The target is a fibronectin type III domain-containing protein from Microbacteriaceae, and the sequence used may be a single domain of it. The site spans several strands and their adjoining loops, and the binder is a helical minibinder of 77 residues.

Target sequence: MGLTAETGGGSGEVLLRWTQNPEPDVVSYIVLRATTPGGSLTQIGTVSRLEVTQFQYVPFVDSQATVAYYRVRAVDSAGQEGPKSTEVCGAAPGFSC

Starting binder: SAEELIEEFIRQQRERLKLLKERQGRLSPSALFFLGRNAFEEFAFEVLGSPEKRRNMGEIMREFARRLLALVREFAQ

Here is the predicted structure of the unmutated complex.
């Protein structure tokens, strides 16, 4: 999946990006966040797949972070959730992983 | 057509921006540039994958950039 995180410019901002799945039956992604490494995950958002393109980068902005630990999972057209990505640490301005 | 591709891409990016703004509140200028950069890269990848569109890549990318900038400015308010 290739999940990456970078510090945003605004307070609380972490900028997330991952590679869109090539499978045409993936329709959305779930973004998960924990406050500790390996910690309890909370869903913080979903992102719809873009239908006109394949092999794209999918962006997501978290605006309520300090230091956070992210994973992403794909969702297929039947509503089945794929495996969680590897964990990636992100830090908002003024913080560090 | 190239125009249809531009229009569809802009429509989907607008929807993505609306949902992010509704869920996360105002997006900072750096977040908007990040999202715009990502959209530009996504569109370029699509154009390069089409031999027909690749022949006119300069024109197509300039028009997309113009519309993408307008979209980003709309959400910067």
């Amino acid at each position: 999946m290739g999940l990456t995180a970078e510090t945003g410019g605004g307070s609380g901002e972490v900028l997330l990006r991952w590679t869109q799945n090539p499978e045409p039956d993936v329709v959305s992604y779930i973004v998960l966040r924990a406050t500790t490494p390996g910690g309890s995950l909370t869903q913080i958002g979903t992102v719809s797949r873009l239908e006109v393109t394949q092999f794209q980068y999918v962006p997501f902005v978290d605006s309520q972070a300090t230091v956070a630990y992210y994973r992403v999972r794909a969702v297929d057209s039947a509503g089945q959730e794929g495996p969680k990505s590897t964990e990636v640490c992100g830090a908002a301005p003024g913080f560090s992983c | 057509s190239a125009e249809e591709l531009i229009e569809e891409f802009i429509r989907q990016q607008r929807e993505r921006l609306k949902l992010l703004k509704e869920r996360q509140g105002r997006l900072s200028p750096s977040a908007l540039f990040f999202l715009g950069r990502n959209a530009f890269e996504e569109f370029a990848f699509e154009v390069l994958g089409s031999p027909e569109k690749r022949r006119n890549m300069g024109e197509i990318m300039r028009e997309f950039a113009r519309r993408l900038l307008a979209l980003v400015r709309e959400f910067a308010q």

At the start, the binder's first two helices cover a nonpolar surface formed by target L15, P59, F60 and V61, while binder R37 and E41 form salt bridges with target E6 and R17, respectively. All structures and effects described here are predictions from a structural model, unverified by experiment.

## Variant 1: S30→K

S30→K on the binder sends predicted binding sharply up relative to the starting design. In helix 2, serine hydrogen-bonds to the backbone of target G9. Lysine bonds to the backbone of target T7 instead and lies against G8, G9 and L15, while binder S28 and F34 also gain contacts. The longer chain probably suits this glycine-rich stretch, whose backbone is readily accessible. The variant becomes the current lead.

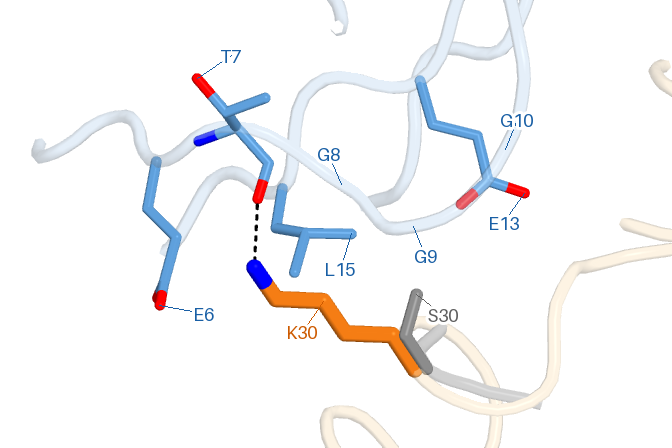
S30→K, with the old side chain in gray, the new one in orange and target residues, including T7, G8, G9 and L15, in blue. In every panel, a dashed line is a polar contact in that particular model; the text counts only contacts that most of the models share.

## Variant 2: L35→K

By the model's reckoning, the L35→K variant is a much weaker binder than the current lead. L35, in helix 2, rests against target P59 and V61, and with lysine the binder cannot be placed reliably. Burying a charge against this nonpolar patch is likely costly. Leucine stays.

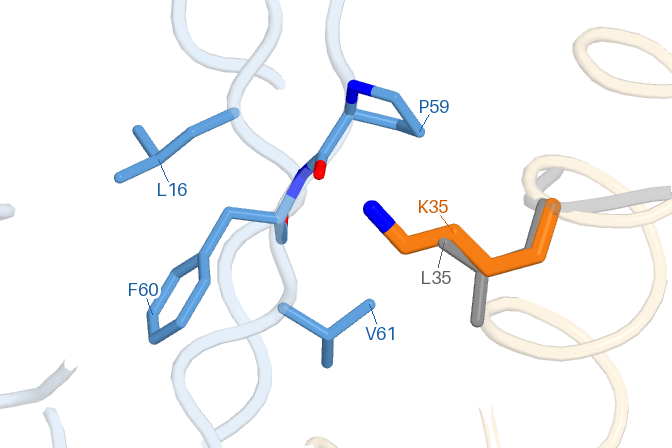
L35→K overlaid on the earlier pose, near target P59, F60 and V61.

## Variant 3: R23→M/L27→M

Predicted affinity for R23→M/L27→M is severely compromised. Binder R23 in helix 1 only grazes target G45, T46 and Q64, and L27 in the following loop brushes target E13 and V61. The variant has no dependable binding mode and is dropped. Such light contacts do not explain the loss, and neither substitution can be singled out.

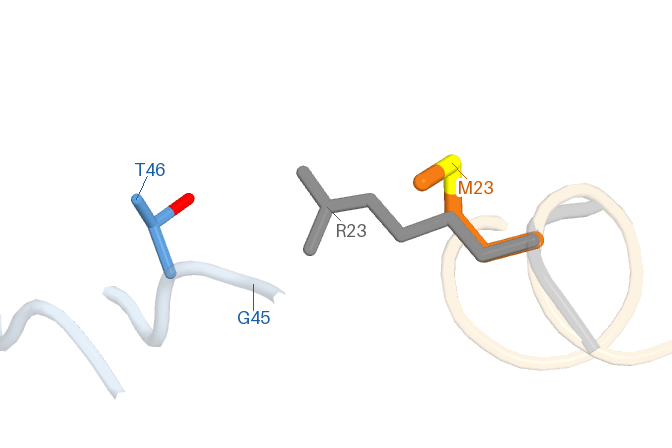
R23→M overlaid on the earlier pose, beside target G45 and T46.

## Variant 4: S28→E

Of the current lead and the S28→E variant, the better predicted binder is the lead. Binder loop residue S28 sits against target G9 and hydrogen-bonds to E13 and the G10 backbone. Glutamate keeps no consistent contact, and the binder docks differently. A larger, acidic side chain probably fits poorly beside target E13, so serine stays.

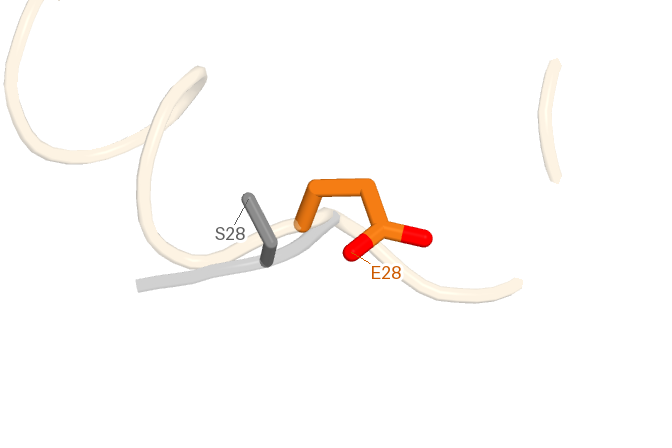
S28→E, with the old binder overlaid on the new pose and no target residue close enough to show.

## Variant 5: F9→L/L35→A

When F9→L/L35→A is introduced into the current lead, modelled binding is greatly weakened. Binder F9 in helix 1 contacts target V52 and T53, and L35 covers target P59 and V61. With both made smaller, the model settles on no convincing complex. Lost nonpolar surface is a plausible cause, though the share of each position is unknown. Neither substitution is kept.

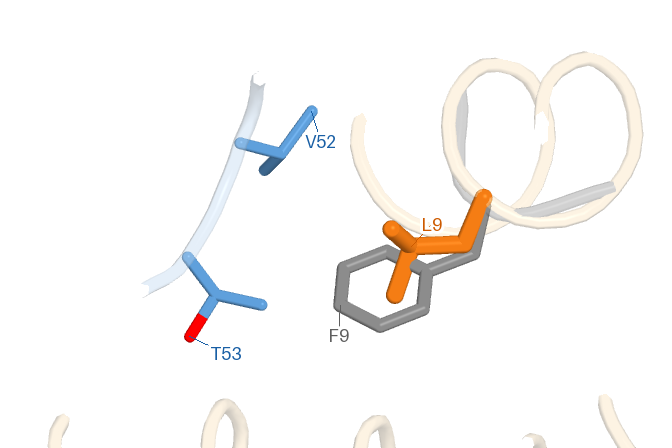
F9→L overlaid on the earlier pose, beside target V52 and T53.

## Variant 6: R11→E/E42→Y

With R11→E/E42→Y on the binder, predicted binding falls far below that of the current lead. Binder R11 in helix 1 forms a salt bridge with target E51, and E42 in helix 2 lies against target L50 and F55. The variant cannot be docked with confidence and is discarded. Charge repulsion at position 11, added bulk at 42, or both could be responsible.

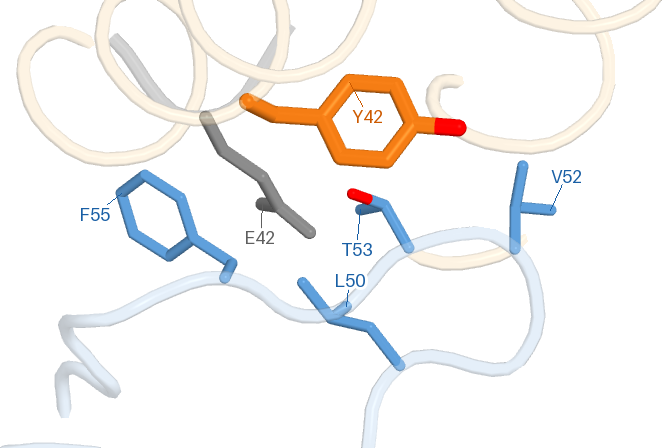
E42→Y overlaid on the earlier pose, near target L50, V52, T53 and F55.

## Variant 7: L35→E

The model rates the L35→E variant a weaker binder than the current lead. Glutamate still touches target P59 but loses V61. Binder R16 also releases target L50, and binder Q24 loses contacts with target D62 and S63. Charge again seems unsuited to this patch, although the contacts do not show why glutamate costs less than lysine. The lead is unchanged.

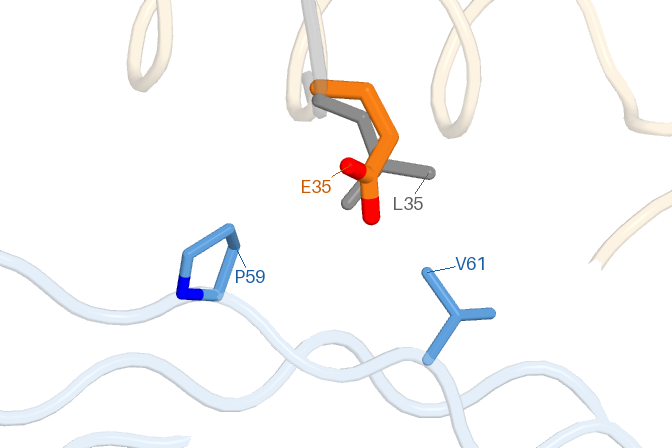
L35→E beside target P59 and V61.

## Variant 8: R11→M

Computed affinity for R11→M is essentially unaltered. Methionine gives up the salt bridge to target E51 and finds no lasting partner. That bridge appears to contribute little, as is common for charge pairs that compete with water. The lead retains R11.

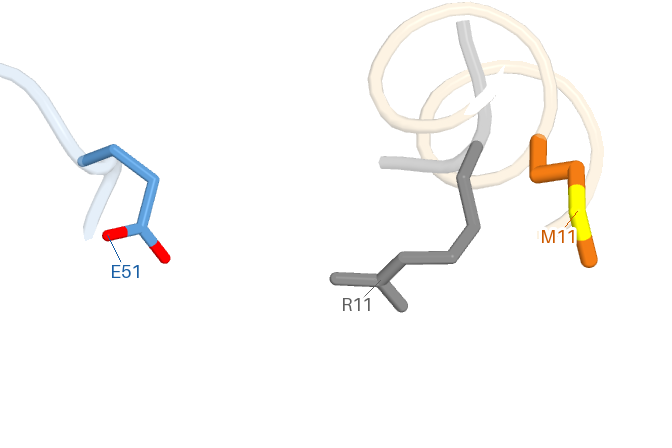
R11→M beside target E51.

## Variant 9: F34→Y

Between the current lead and the F34→Y variant, the lead is expected to bind better. Binder F34, in helix 2, lies against target L15, L16 and P59. Tyrosine holds no stable contact, and the binder takes a different position. The added hydroxyl may be hard to bury without a hydrogen-bonding partner. Phenylalanine stays.

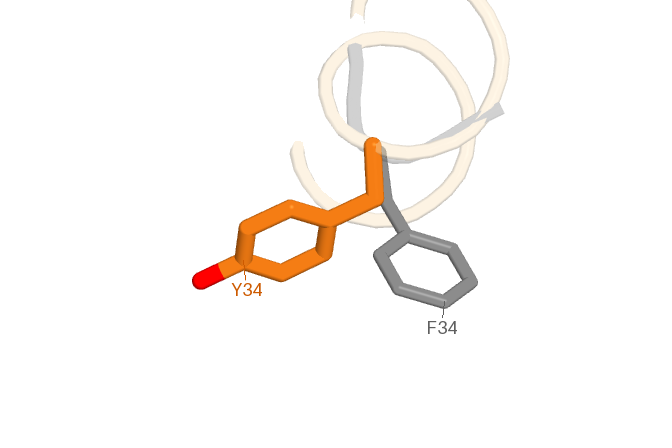
F34→Y, with the old binder overlaid on the new pose and no target residue near enough to draw.

## Variant 10: E8→A/L27→Y

Introducing E8→A/L27→Y into the current lead greatly weakens predicted binding. Binder E8 in helix 1 touches target V52 and sits near the like-charged E51, while L27 only skims target E13 and V61. No reliable complex emerges, and the pair is dropped. Removing a repulsion would normally help, so the bulky tyrosine is a possible cause, but it is not tested alone.

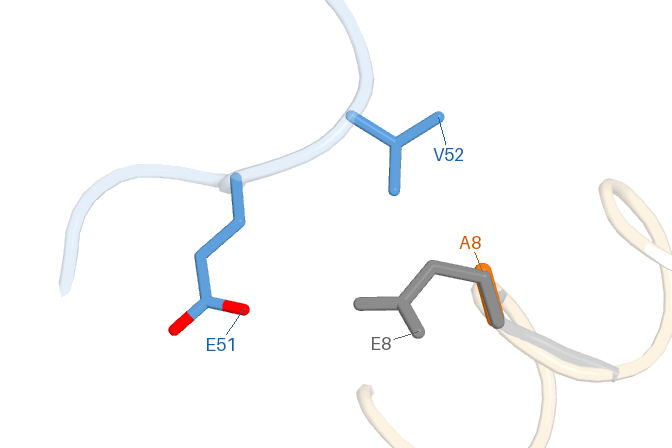
E8→A overlaid on the earlier pose, beside target E51 and V52.

## Variant 11: E46→P

E46→P on the binder leaves predicted binding flat against the current lead. E46, late in helix 2, touches and hydrogen-bonds to target T53. Proline loses this, while binder Q12 gains a hydrogen bond to target E51. The T53 contact seems dispensable or compensated, and proline may be tolerated because the helix ends nearby. The substitution is not adopted.

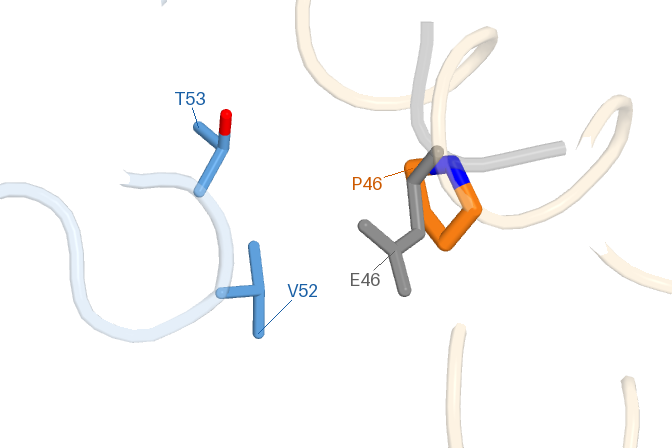
E46→P near target V52 and T53.

## Variant 12: R16→A

By the model's estimate, the R16→A variant binds more weakly than the current lead. Binder R16 reaches from helix 1 to target L50 and hydrogen-bonds to the S48 backbone, and alanine does neither. Binder Q24 also loses contacts with target D62 and S63. New contacts from binder F9 and E42 apparently fail to compensate, and arginine stays.

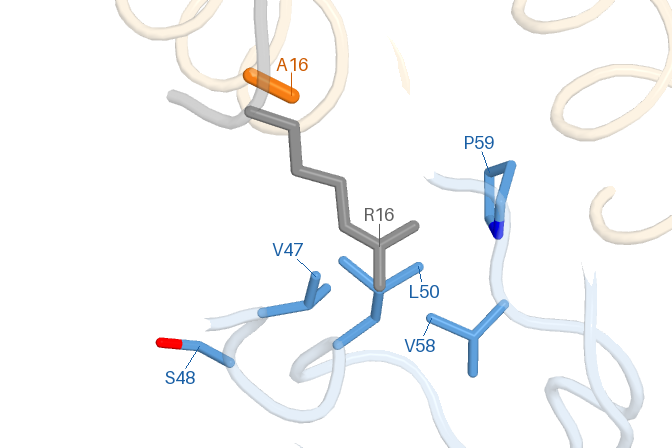
R16→A near target S48, L50 and P59.

## Variant 13: L20→F

Predicted affinity for L20→F is about the same as for the current lead. At this helix 1 position, leucine and phenylalanine both rest against target F60. Either nonpolar side chain seems adequate, with no evident benefit from pairing aromatic rings. The lead keeps L20.

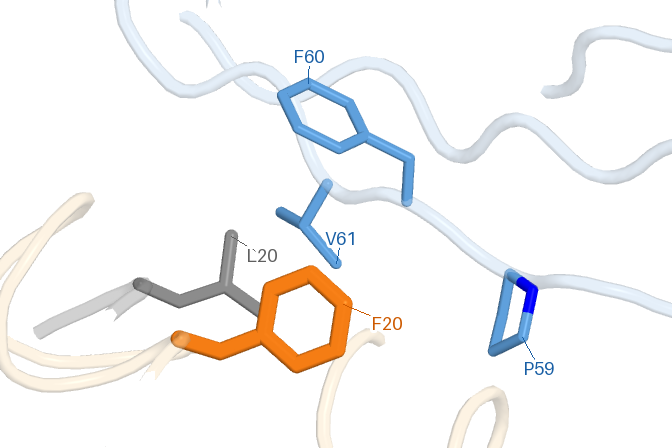
L20→F beside target P59, F60 and V61.

## Variant 14: L35→F

Of the current lead and the L35→F variant, the lead is by far the better predicted binder. Where leucine fits against target P59 and V61, phenylalanine leaves the binder's placement uncertain. Nonpolar character alone is apparently insufficient here, and the rigid ring is probably too large. The variant is dropped.

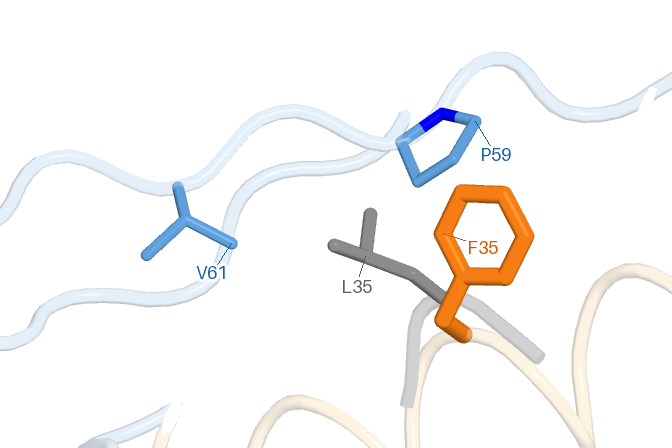
L35→F beside target P59 and V61.

## Variant 15: L35→V/E46→A

When L35→V/E46→A is introduced into the current lead, modelled binding improves. V35 contacts target P59 but no longer V61, and A46 only brushes target T53. Elsewhere, binder Q12 meets target V52, and binder R16 gains target P59 and a hydrogen bond to the Y57 backbone. Binder E8 no longer lies near the like-charged target E51, although binder Q24 loses some contacts.

The smaller side chains may let the helices settle more favorably, but neither can be credited separately. Both are carried forward in the new lead.

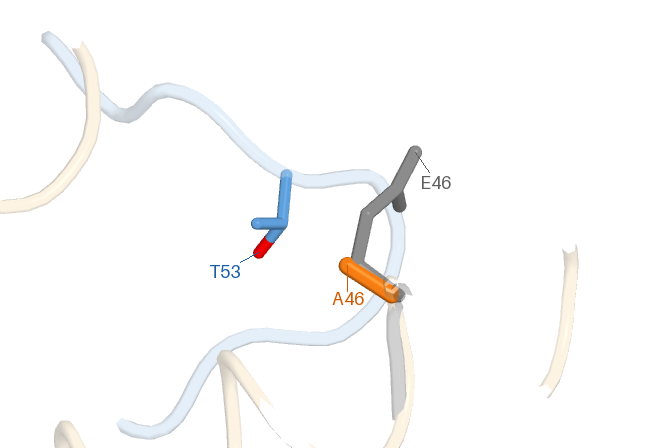
E46→A beside target T53, with the old binder overlaid on the new pose.

## Variant 16: Q24→L/F45→V

Q24→L/F45→V on the binder brings predicted binding far below that of the current lead. In helix 1, Q24 hydrogen-bonds to target S63 and the V61 backbone, whereas leucine keeps only nonpolar contact with V61. In helix 2, valine loses the contact that F45 makes with target F55. The binder shifts, and its N38 and E41 lose contacts with target Y57. Either substitution could drive the loss, and neither is kept.

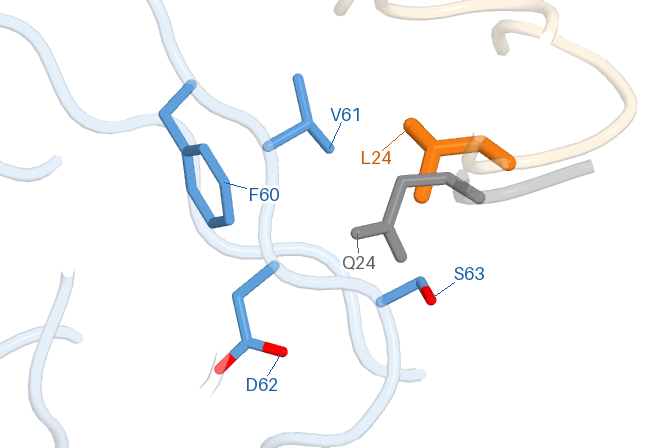
Q24→L beside target F60, V61, D62 and S63.

## Variant 17: R37→K

The model judges the R37→K variant a much weaker binder than the current lead. Binder R37, in helix 2, forms a salt bridge with target E6 while lying near the positive target R17. Lysine loses the bridge but retains the unfavorable neighbor. Arginine's reach and broad guanidinium group therefore seem to matter beyond charge alone, and R37 stays.

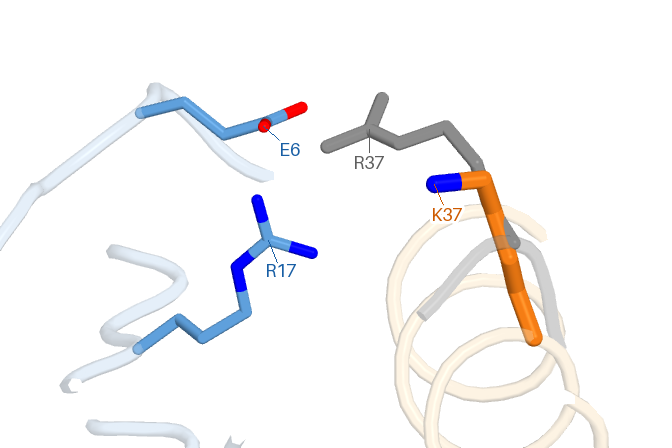
R37→K beside target E6 and R17.

## Variant 18: E42→T

Computed affinity for E42→T is heavily compromised. In the current lead, binder E42 lies along target Q56 and Y57 and hydrogen-bonds to the Y57 backbone. Threonine reaches only Q56. Binder R16 and N38 also lose contacts with target Y57, and binder V35 leaves target P59. The short, branched side chain probably cannot support this network, and glutamate is retained.

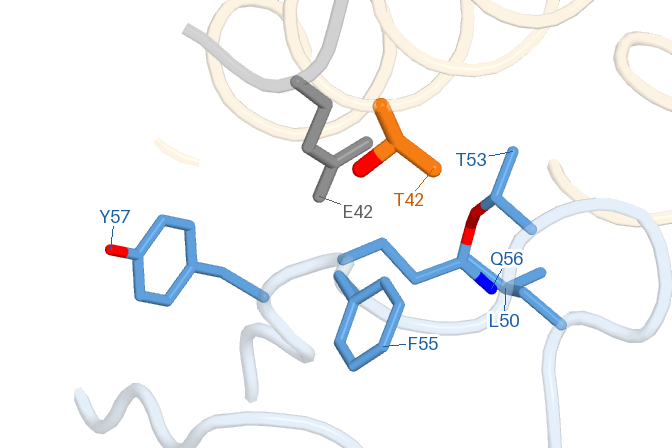
E42→T near target F55, Q56 and Y57.

## Variant 19: Q24→N

Of the current lead and the Q24→N variant, the better predicted binder is the variant. Like glutamine, asparagine touches target V61 and hydrogen-bonds to its backbone and to S63, so the contacts do not explain the gain. The shorter amide may simply give up less flexibility on binding. The substitution is kept.

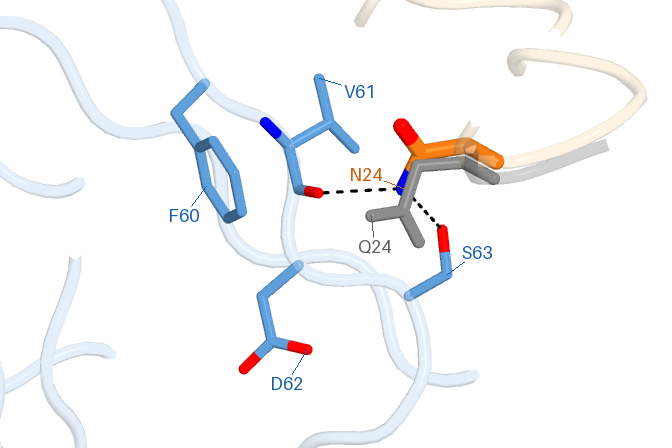
Q24→N beside target F60, V61, D62 and S63.

## The final design and what the predictions favor

The best design overall carries Q24→N/S30→K/L35→V/E46→A. It is predicted to bind far better than the start, and its interface is modelled with confidence.

Final binder: SAEELIEEFIRQQRERLKLLKERNGRLSPKALFFVGRNAFEEFAFAVLGSPEKRRNMGEIMREFARRLLALVREFAQ

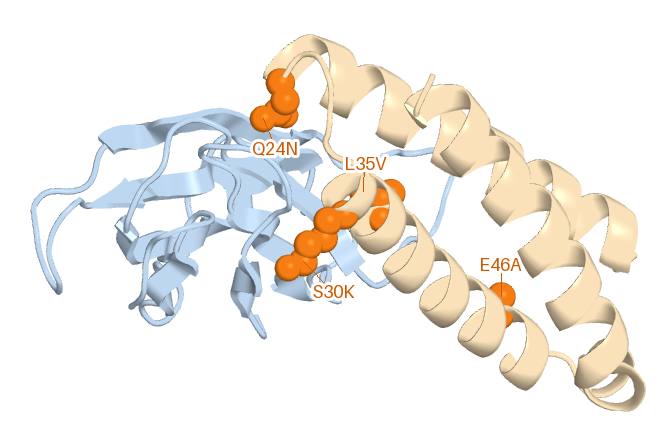
The final complex, with the target in pale blue, the binder in pale orange and the side chains that differ from the start as orange spheres.

The predictions favor a closely fitted nonpolar center. At binder position 34, they prefer phenylalanine to tyrosine against target L15 and L16. At position 35, beside target P59, they favor a medium-sized aliphatic residue, valine or leucine, over charged or aromatic ones. Position 20 accepts leucine or phenylalanine.

Around this center, they favor polar side chains of particular lengths, many of which engage the target's backbone. On the binder, these are lysine at 30 for the target's T7–G9 stretch, serine at 28 beside target E13, arginine at 16 and glutamate at 42 for target Y57, and an amide, preferably asparagine, at 24 for target V61 and S63. Arginine at 37 supplies the salt bridge to target E6. Binder N38 and E41 contact target R17 and Y57, but their importance is untested, while the original contacts at binder positions 11 and 46 appear dispensable.

The predictions argue against shortening the side chains at binder positions 16, 37 or 42, and against glutamate at 28. They also suggest caution at binder L27, although the losses there arise only in paired substitutions.